# Swapping side chains on an antibody against a UreE-like protein

The starting design is an antibody Fv that sits on its target with both chains engaged, using a mix of salt bridges and side-chain packing. The target is the urease accessory protein UreE-like protein from Chthoniobacter, possibly just one domain of it. Every structure and outcome here is a computed prediction, with no binding measurements behind it.

Target: MELIYHALSEQPESLPVLRIPVERLTLAKRRWRGVAEDGQEFGFDLETPLADGAAVFQSEVAVYVLAQKYEPVLEVRTSECGVRNGGDAARLGWMIGNLHFQIEIVEDVVRVMDDPAVRQLFEREGIIYSACKRVFHPLSGGHRH

Starting design: VH: EVQLQESGPSLVKPSQTLSLTCSVTGDRVSEEEWSWIRKFPGNKLEYMGYIDYDGDTYYHPSLKSRISITRDTSKNQYYLQLNSVTTEDTATYYCASTEEFVWGAGTTVTVSS VL: DIVLTQSPATLSVTPGDSVSLSCRASQSVSLHLHWYQQKSHESPRLLIKYASILDSGIPSRFSGSGSGTDFTLSINSVETEDFGMYFCQQDRRKPYTFGGGTKLEIK

Binder residues carry H: for the heavy chain or L: for the light chain, and target residues have no prefix. Numbering runs sequentially along each chain rather than following an antibody scheme.

The heavy chain faces a target strand bearing Lys133 and Arg134, along with Tyr70 in a loop. The light chain covers the loop residues Ile128 and Tyr129 and reaches Glu80 and Glu123, both in helices. Each mutant is built on and compared with the incumbent, the best design so far.

## H:Asp52Lys, L:Leu31Ser and L:His32Asn

H:Asp52, in CDR-H2, packs against Lys133 and forms a salt bridge with it. In CDR-L1, L:Leu31 grazes Gly126 and Ile128, while L:His32 rests on Tyr129.

The mutant's predicted grip on the target loosens sharply, and the starting design stays. No reliable pose emerges. Putting a positive charge beside Lys133 is an obvious suspect, but the smaller light-chain residues may also give up packing, so the blame cannot be divided.

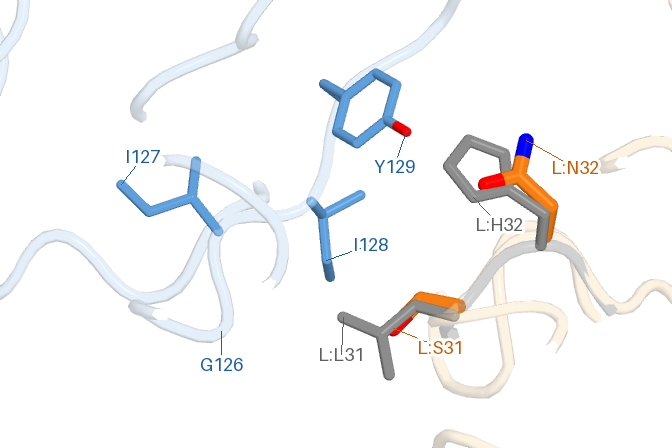
L:Leu31Ser and L:His32Asn, laid onto the earlier pose near Gly126, Ile128 and Tyr129, with old side chains gray, new ones orange and target residues blue. The close-ups each come from a single predicted structure, whose polar contacts are dashed; only those that persist from model to model count as bonds in the text.

## H:Asp56Gln

H:Asp56, also in CDR-H2, makes its own salt bridge to Lys133. Glutamine is longer, polar and neutral.

With this swap, the binder is expected to hold the target far more loosely, and the model cannot place it with confidence. Glutamine can hydrogen-bond but cannot pair charges with a lysine. This suggests that the acid matters even with other aspartates close by.

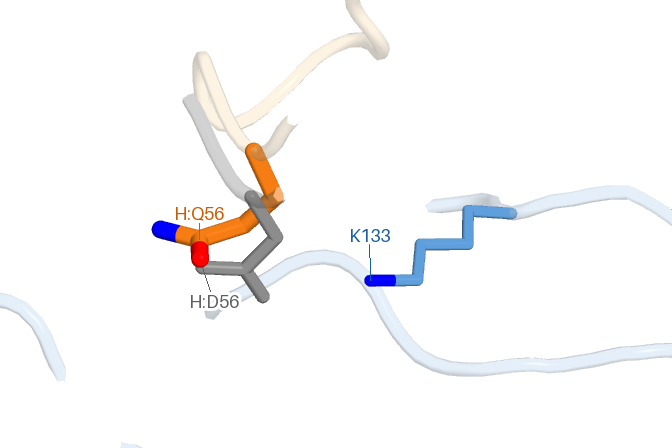
H:Asp56Gln beside the target's Lys133.

## H:Glu99Tyr, L:Ile53Lys and L:Arg92Lys

H:Glu99 in CDR-H3 pairs with Arg134, and L:Arg92 in CDR-L3 pairs with Glu123. L:Ile53, in CDR-L2, lies against Glu80 and Ile128.

When these swaps are introduced, the modelled complex is much weaker, and its arrangement is uncertain. Any of them could contribute: tyrosine removes the charge facing Arg134, one lysine brings a charge next to the nonpolar Ile128, and the other lacks arginine's broad guanidinium group.

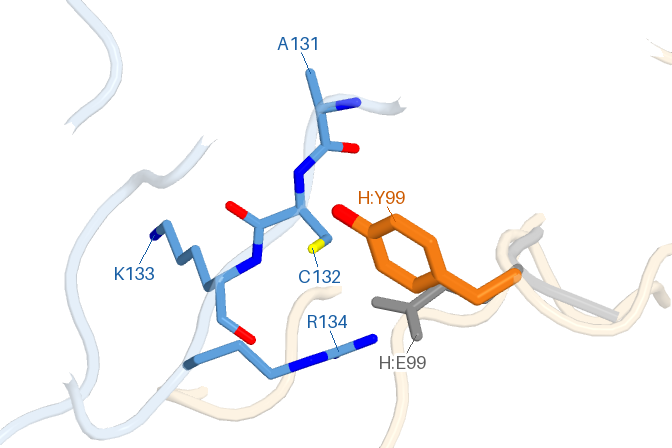
H:Glu99Tyr, laid onto the earlier pose near the target's Cys132, Lys133 and Arg134.

## L:Tyr50Asn

L:Tyr50, in CDR-L2, lays its ring against Ile128. Asparagine offers a small amide in its place.

Predicted recognition of the target is far poorer than in the incumbent, with no dependable pose. An isoleucine side chain has nothing to hydrogen-bond with, so the likely cost is the lost nonpolar surface of the ring.

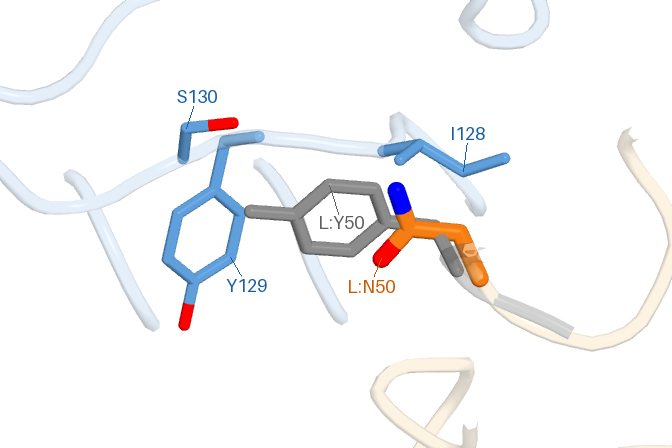
L:Tyr50Asn next to the target's Ile128, Tyr129 and Ser130.

## H:Asp52Glu, H:Tyr53Phe and H:Asp54Pro

These are neighbors in CDR-H2. H:Asp52 and H:Asp54 both form salt bridges with Lys133, and H:Tyr53 packs against Tyr70 and Lys133.

The computed grip loosens greatly, and the binder finds no convincing placement. Proline removes an acid and constrains the backbone, which could distort the loop. The longer glutamate and the missing tyrosine hydroxyl may matter too, since none of these swaps is tested alone.

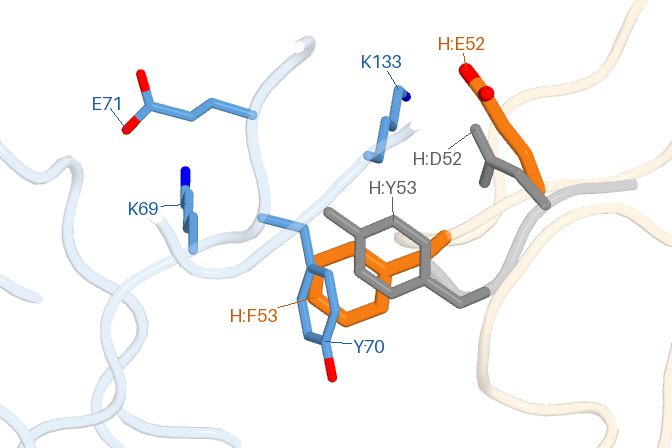
H:Tyr53Phe and H:Asp52Glu, laid onto the earlier pose near the target's Tyr70 and Lys133.

## L:Ser30His and L:Ser52Glu

L:Ser30, in CDR-L1, sits against Glu123. L:Ser52, in CDR-L2, has no consistent contact with the target.

With both swaps in place, the binder is predicted to bind more loosely, though the drop is less severe than the earlier ones. The pose is again uncertain. Histidine may crowd Glu123, or the added acid may be unwelcome in a loop that approaches Glu80.

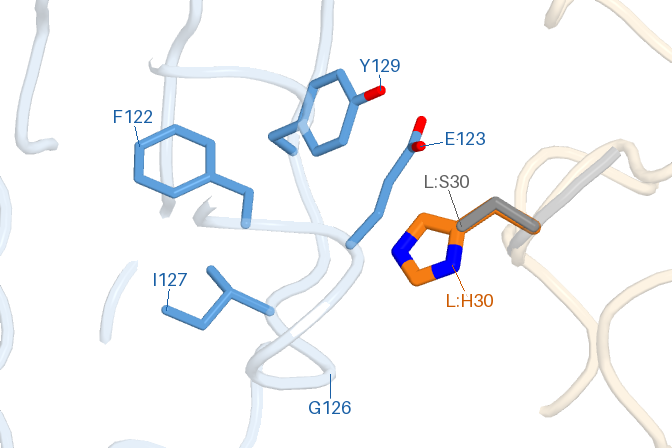
L:Ser30His among the target's Phe122, Glu123, Gly126 and Tyr129.

## H:Ser30Thr and L:Asp55His

Neither H:Ser30 in CDR-H1 nor L:Asp55 in CDR-L2 touches the target steadily. One swap adds a methyl group, and the other removes a negative charge.

When the pair is introduced, the predicted complex is tighter, and this mutant becomes the incumbent. H:Thr30 just brushes Tyr70, while L:His55 remains out of contact. So small a change in contacts does little to explain the gain, and neither swap can claim it alone.

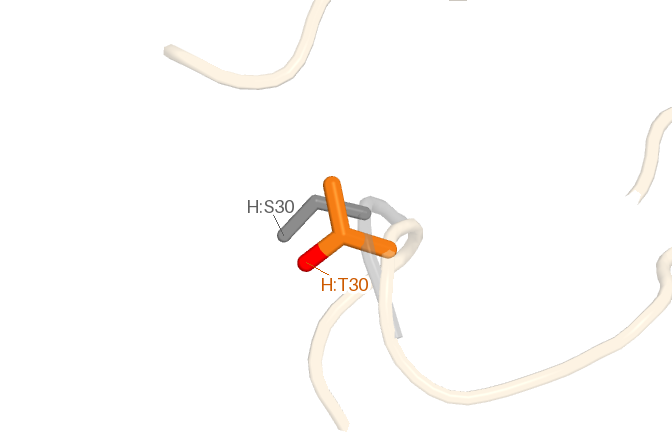
H:Ser30Thr, with no target residue close enough to be drawn.

## H:Glu31Asp, L:Ser30Thr and L:Leu31Tyr

H:Glu31, in CDR-H1, only skims Tyr70. L:Ser30 rests on Glu123, and L:Leu31 lightly touches Gly126 and Ile128.

In this mutant, modelled recognition is poorer than in the incumbent, which stays. H:Asp31 and L:Thr30 keep their predecessors' contacts, while L:Tyr31 packs more fully on Gly126 and Ile128, and L:Tyr50 reaches Ser130.

Elsewhere, however, H:Asp54 loses its salt bridge to Lys133, H:Asp52 stops packing on that lysine, and H:Tyr53 leaves Cys132. L:Arg92 also comes close to the like-charged Arg119. One reading is that the Fv shifts, gaining light-chain packing at the expense of more valuable heavy-chain contacts.

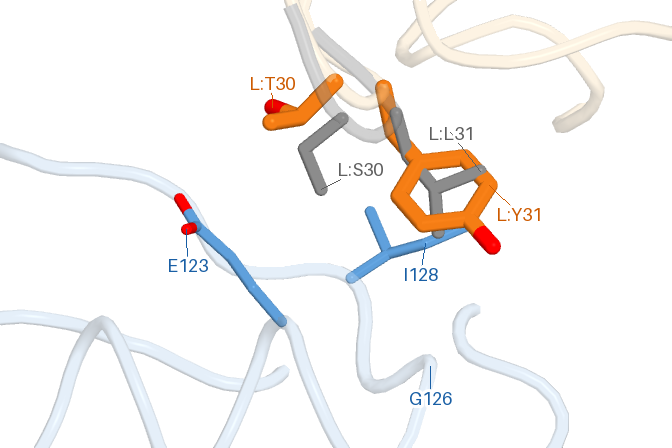
L:Leu31Tyr and L:Ser30Thr near the target's Glu123, Gly126 and Ile128.

## L:Ser30Asn

This time the serine against Glu123 changes on its own, to a somewhat larger polar residue.

The predicted grip tightens, and L:Asn30 is carried forward. It packs on Glu123 just as serine does. The amide may fit that surface better, but no new hydrogen bond appears, so the contacts leave the reason open.

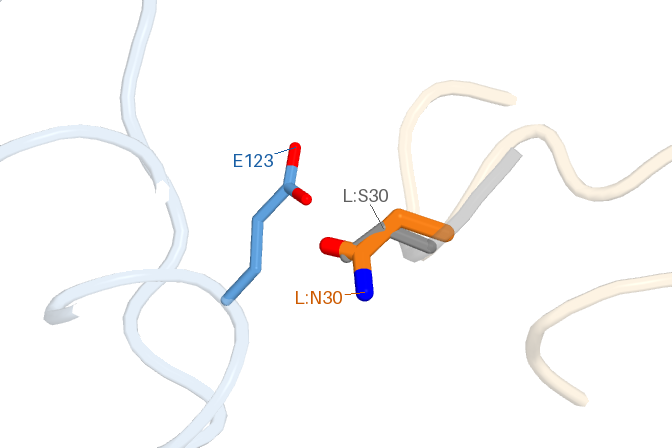
L:Ser30Asn beside the target's Glu123.

## L:Arg92Pro

L:Arg92 supplies the salt bridge from CDR-L3 to Glu123. Proline is short, uncharged and rigid.

Once it takes arginine's place, the binder is expected to bind far more loosely, and no trustworthy pose remains. Losing the charge pair is a likely cause, though proline could also bend the loop out of shape.

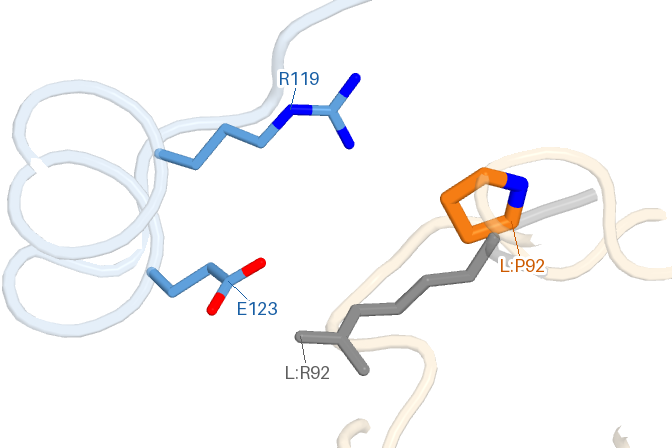
L:Arg92Pro near the target's Arg119 and Glu123.

## L:Lys49Arg

L:Lys49 is a framework residue that forms a salt bridge with Glu80. Arginine spreads the same charge over a wider group.

When this swap is introduced, the computed complex is essentially no different, so the incumbent keeps its lysine. L:Arg49 preserves the salt bridge, suggesting that either positive side chain serves here.

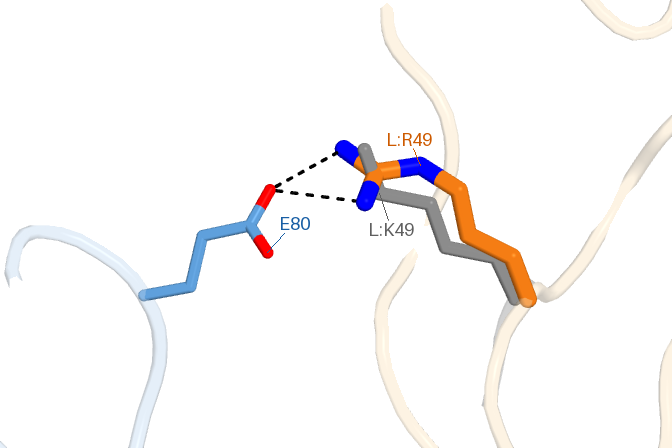
L:Lys49Arg facing the target's Glu80.

## H:Tyr53Glu

In the incumbent, H:Tyr53 packs against Tyr70, Cys132, Lys133 and Arg134, and hydrogen-bonds to Arg134. The swap trades that ring for an acid.

Predicted recognition improves over the incumbent, and the mutant takes over. H:Glu53 gives up Cys132 but still packs on Tyr70 and Lys133, hydrogen-bonds to the Lys133 backbone and forms a salt bridge with Arg134. Nearby, the H:Thr30 backbone gains a hydrogen bond to Tyr70, and H:Asp54 packs on Lys133. In this setting, the new polar contacts on a basic strand plausibly make up for the ring.

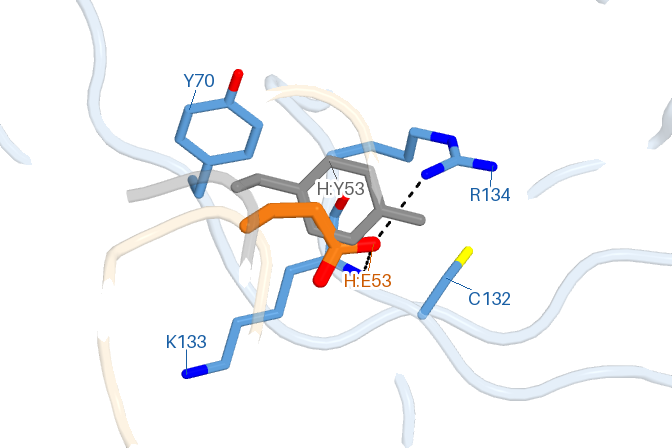
H:Tyr53Glu among the target's Tyr70, Cys132, Lys133 and Arg134.

## H:Glu32Asp, H:Glu53Tyr and L:Ser52Lys

H:Glu32 in CDR-H1 and L:Ser52 have no lasting target contacts. H:Glu53, which touches Tyr70 and Lys133 and pairs with Arg134, returns to tyrosine.

The modelled grip tightens, and all three swaps enter the incumbent. H:Tyr53 packs on Tyr70, Cys132 and Lys133, and the position's salt bridge and backbone hydrogen bond are gone. H:Asp32 stays clear of the target, and L:Lys52 grazes Ile128. Meanwhile H:Glu31 gains a hydrogen bond to Tyr70, and L:Leu31 loses its packing on Gly126.

This does not show that tyrosine beats glutamate, because the other swaps may supply the gain. Position 53 seems able to work through either ring packing or charge pairing.

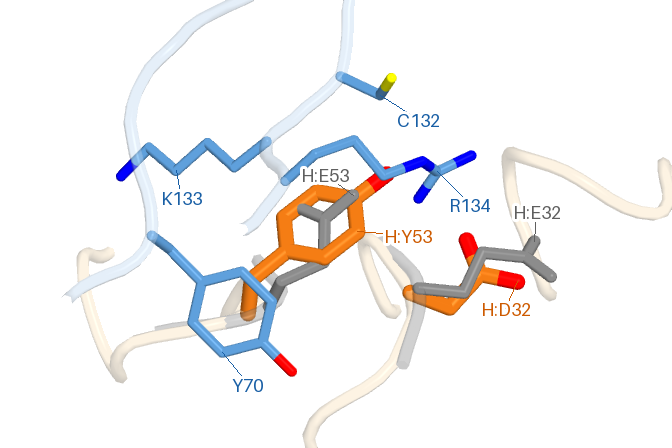
H:Glu53Tyr and H:Glu32Asp, with the target's Tyr70, Cys132, Lys133 and Arg134.

## H:Arg28Ser, H:Val29Ile and L:Asn30Ala

H:Arg28 and H:Val29, both in CDR-H1, make no regular contact with the target. L:Asn30 lies against Glu123.

With these swaps, the binder is predicted to bind about as before, and the incumbent stays. The heavy-chain replacements remain out of contact, L:Ala30 still packs on Glu123, L:Leu31 settles on Ile128, and L:Tyr50 reaches Ser130. The amide at L:30 therefore looks dispensable here, although the accompanying swaps could mask a loss.

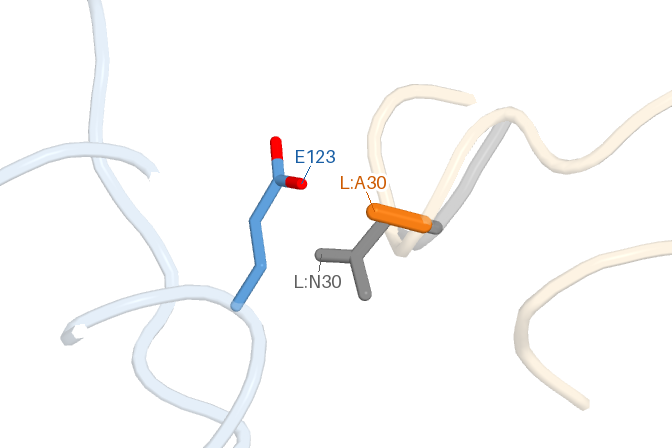
L:Asn30Ala beside the target's Glu123.

## The final design and what the target wants

The best design overall carries H:Ser30Thr, H:Glu32Asp, L:Ser30Asn, L:Ser52Lys and L:Asp55His. It is predicted to bind far better than the starting design, and its interface is modelled with confidence.

Final design: VH: EVQLQESGPSLVKPSQTLSLTCSVTGDRVTEDEWSWIRKFPGNKLEYMGYIDYDGDTYYHPSLKSRISITRDTSKNQYYLQLNSVTTEDTATYYCASTEEFVWGAGTTVTVSS VL: DIVLTQSPATLSVTPGDSVSLSCRASQSVNLHLHWYQQKSHESPRLLIKYAKILHSGIPSRFSGSGSGTDFTLSINSVETEDFGMYFCQQDRRKPYTFGGGTKLEIK

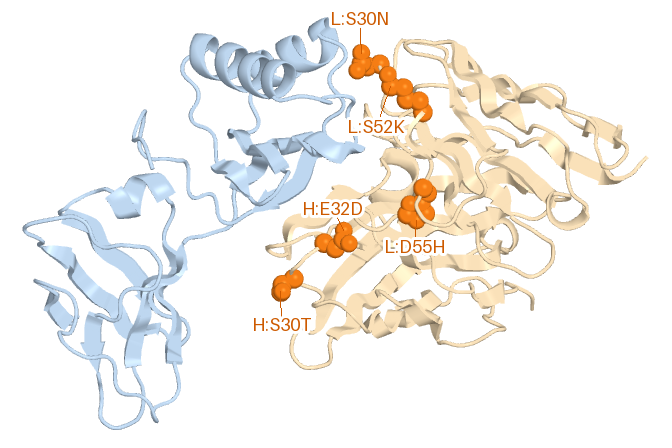
The whole final complex, with the target pale blue, the binder pale orange and side chains that differ from the start as orange spheres.

The predictions favor matching the target's charges on both sides of the site. Lys133 is met by aspartates at H:52, H:54 and H:56, with the clearest evidence for H:56, and Arg134 by glutamate at H:99. On the light chain, Glu123 favors arginine at L:92, while Glu80 accepts lysine or arginine at L:49.

Between those charges, the favored designs keep tyrosine at L:50 and isoleucine at L:53 against Ile128, and histidine at L:32 against Tyr129. H:53 can be tyrosine or glutamate. The lasting changes lie around the rim: asparagine at L:30 helps on its own, while the others help only as parts of tested combinations, and the final design has H:Thr30 and H:Glu31 hydrogen-bonding to Tyr70.

The predictions argue against neutralizing or reversing the acids around Lys133, replacing the L:50 ring with a small polar group, and putting proline where a salt bridge stands. Extra packing in CDR-L1 also looks like a poor trade if it comes with a lost hold on Lys133.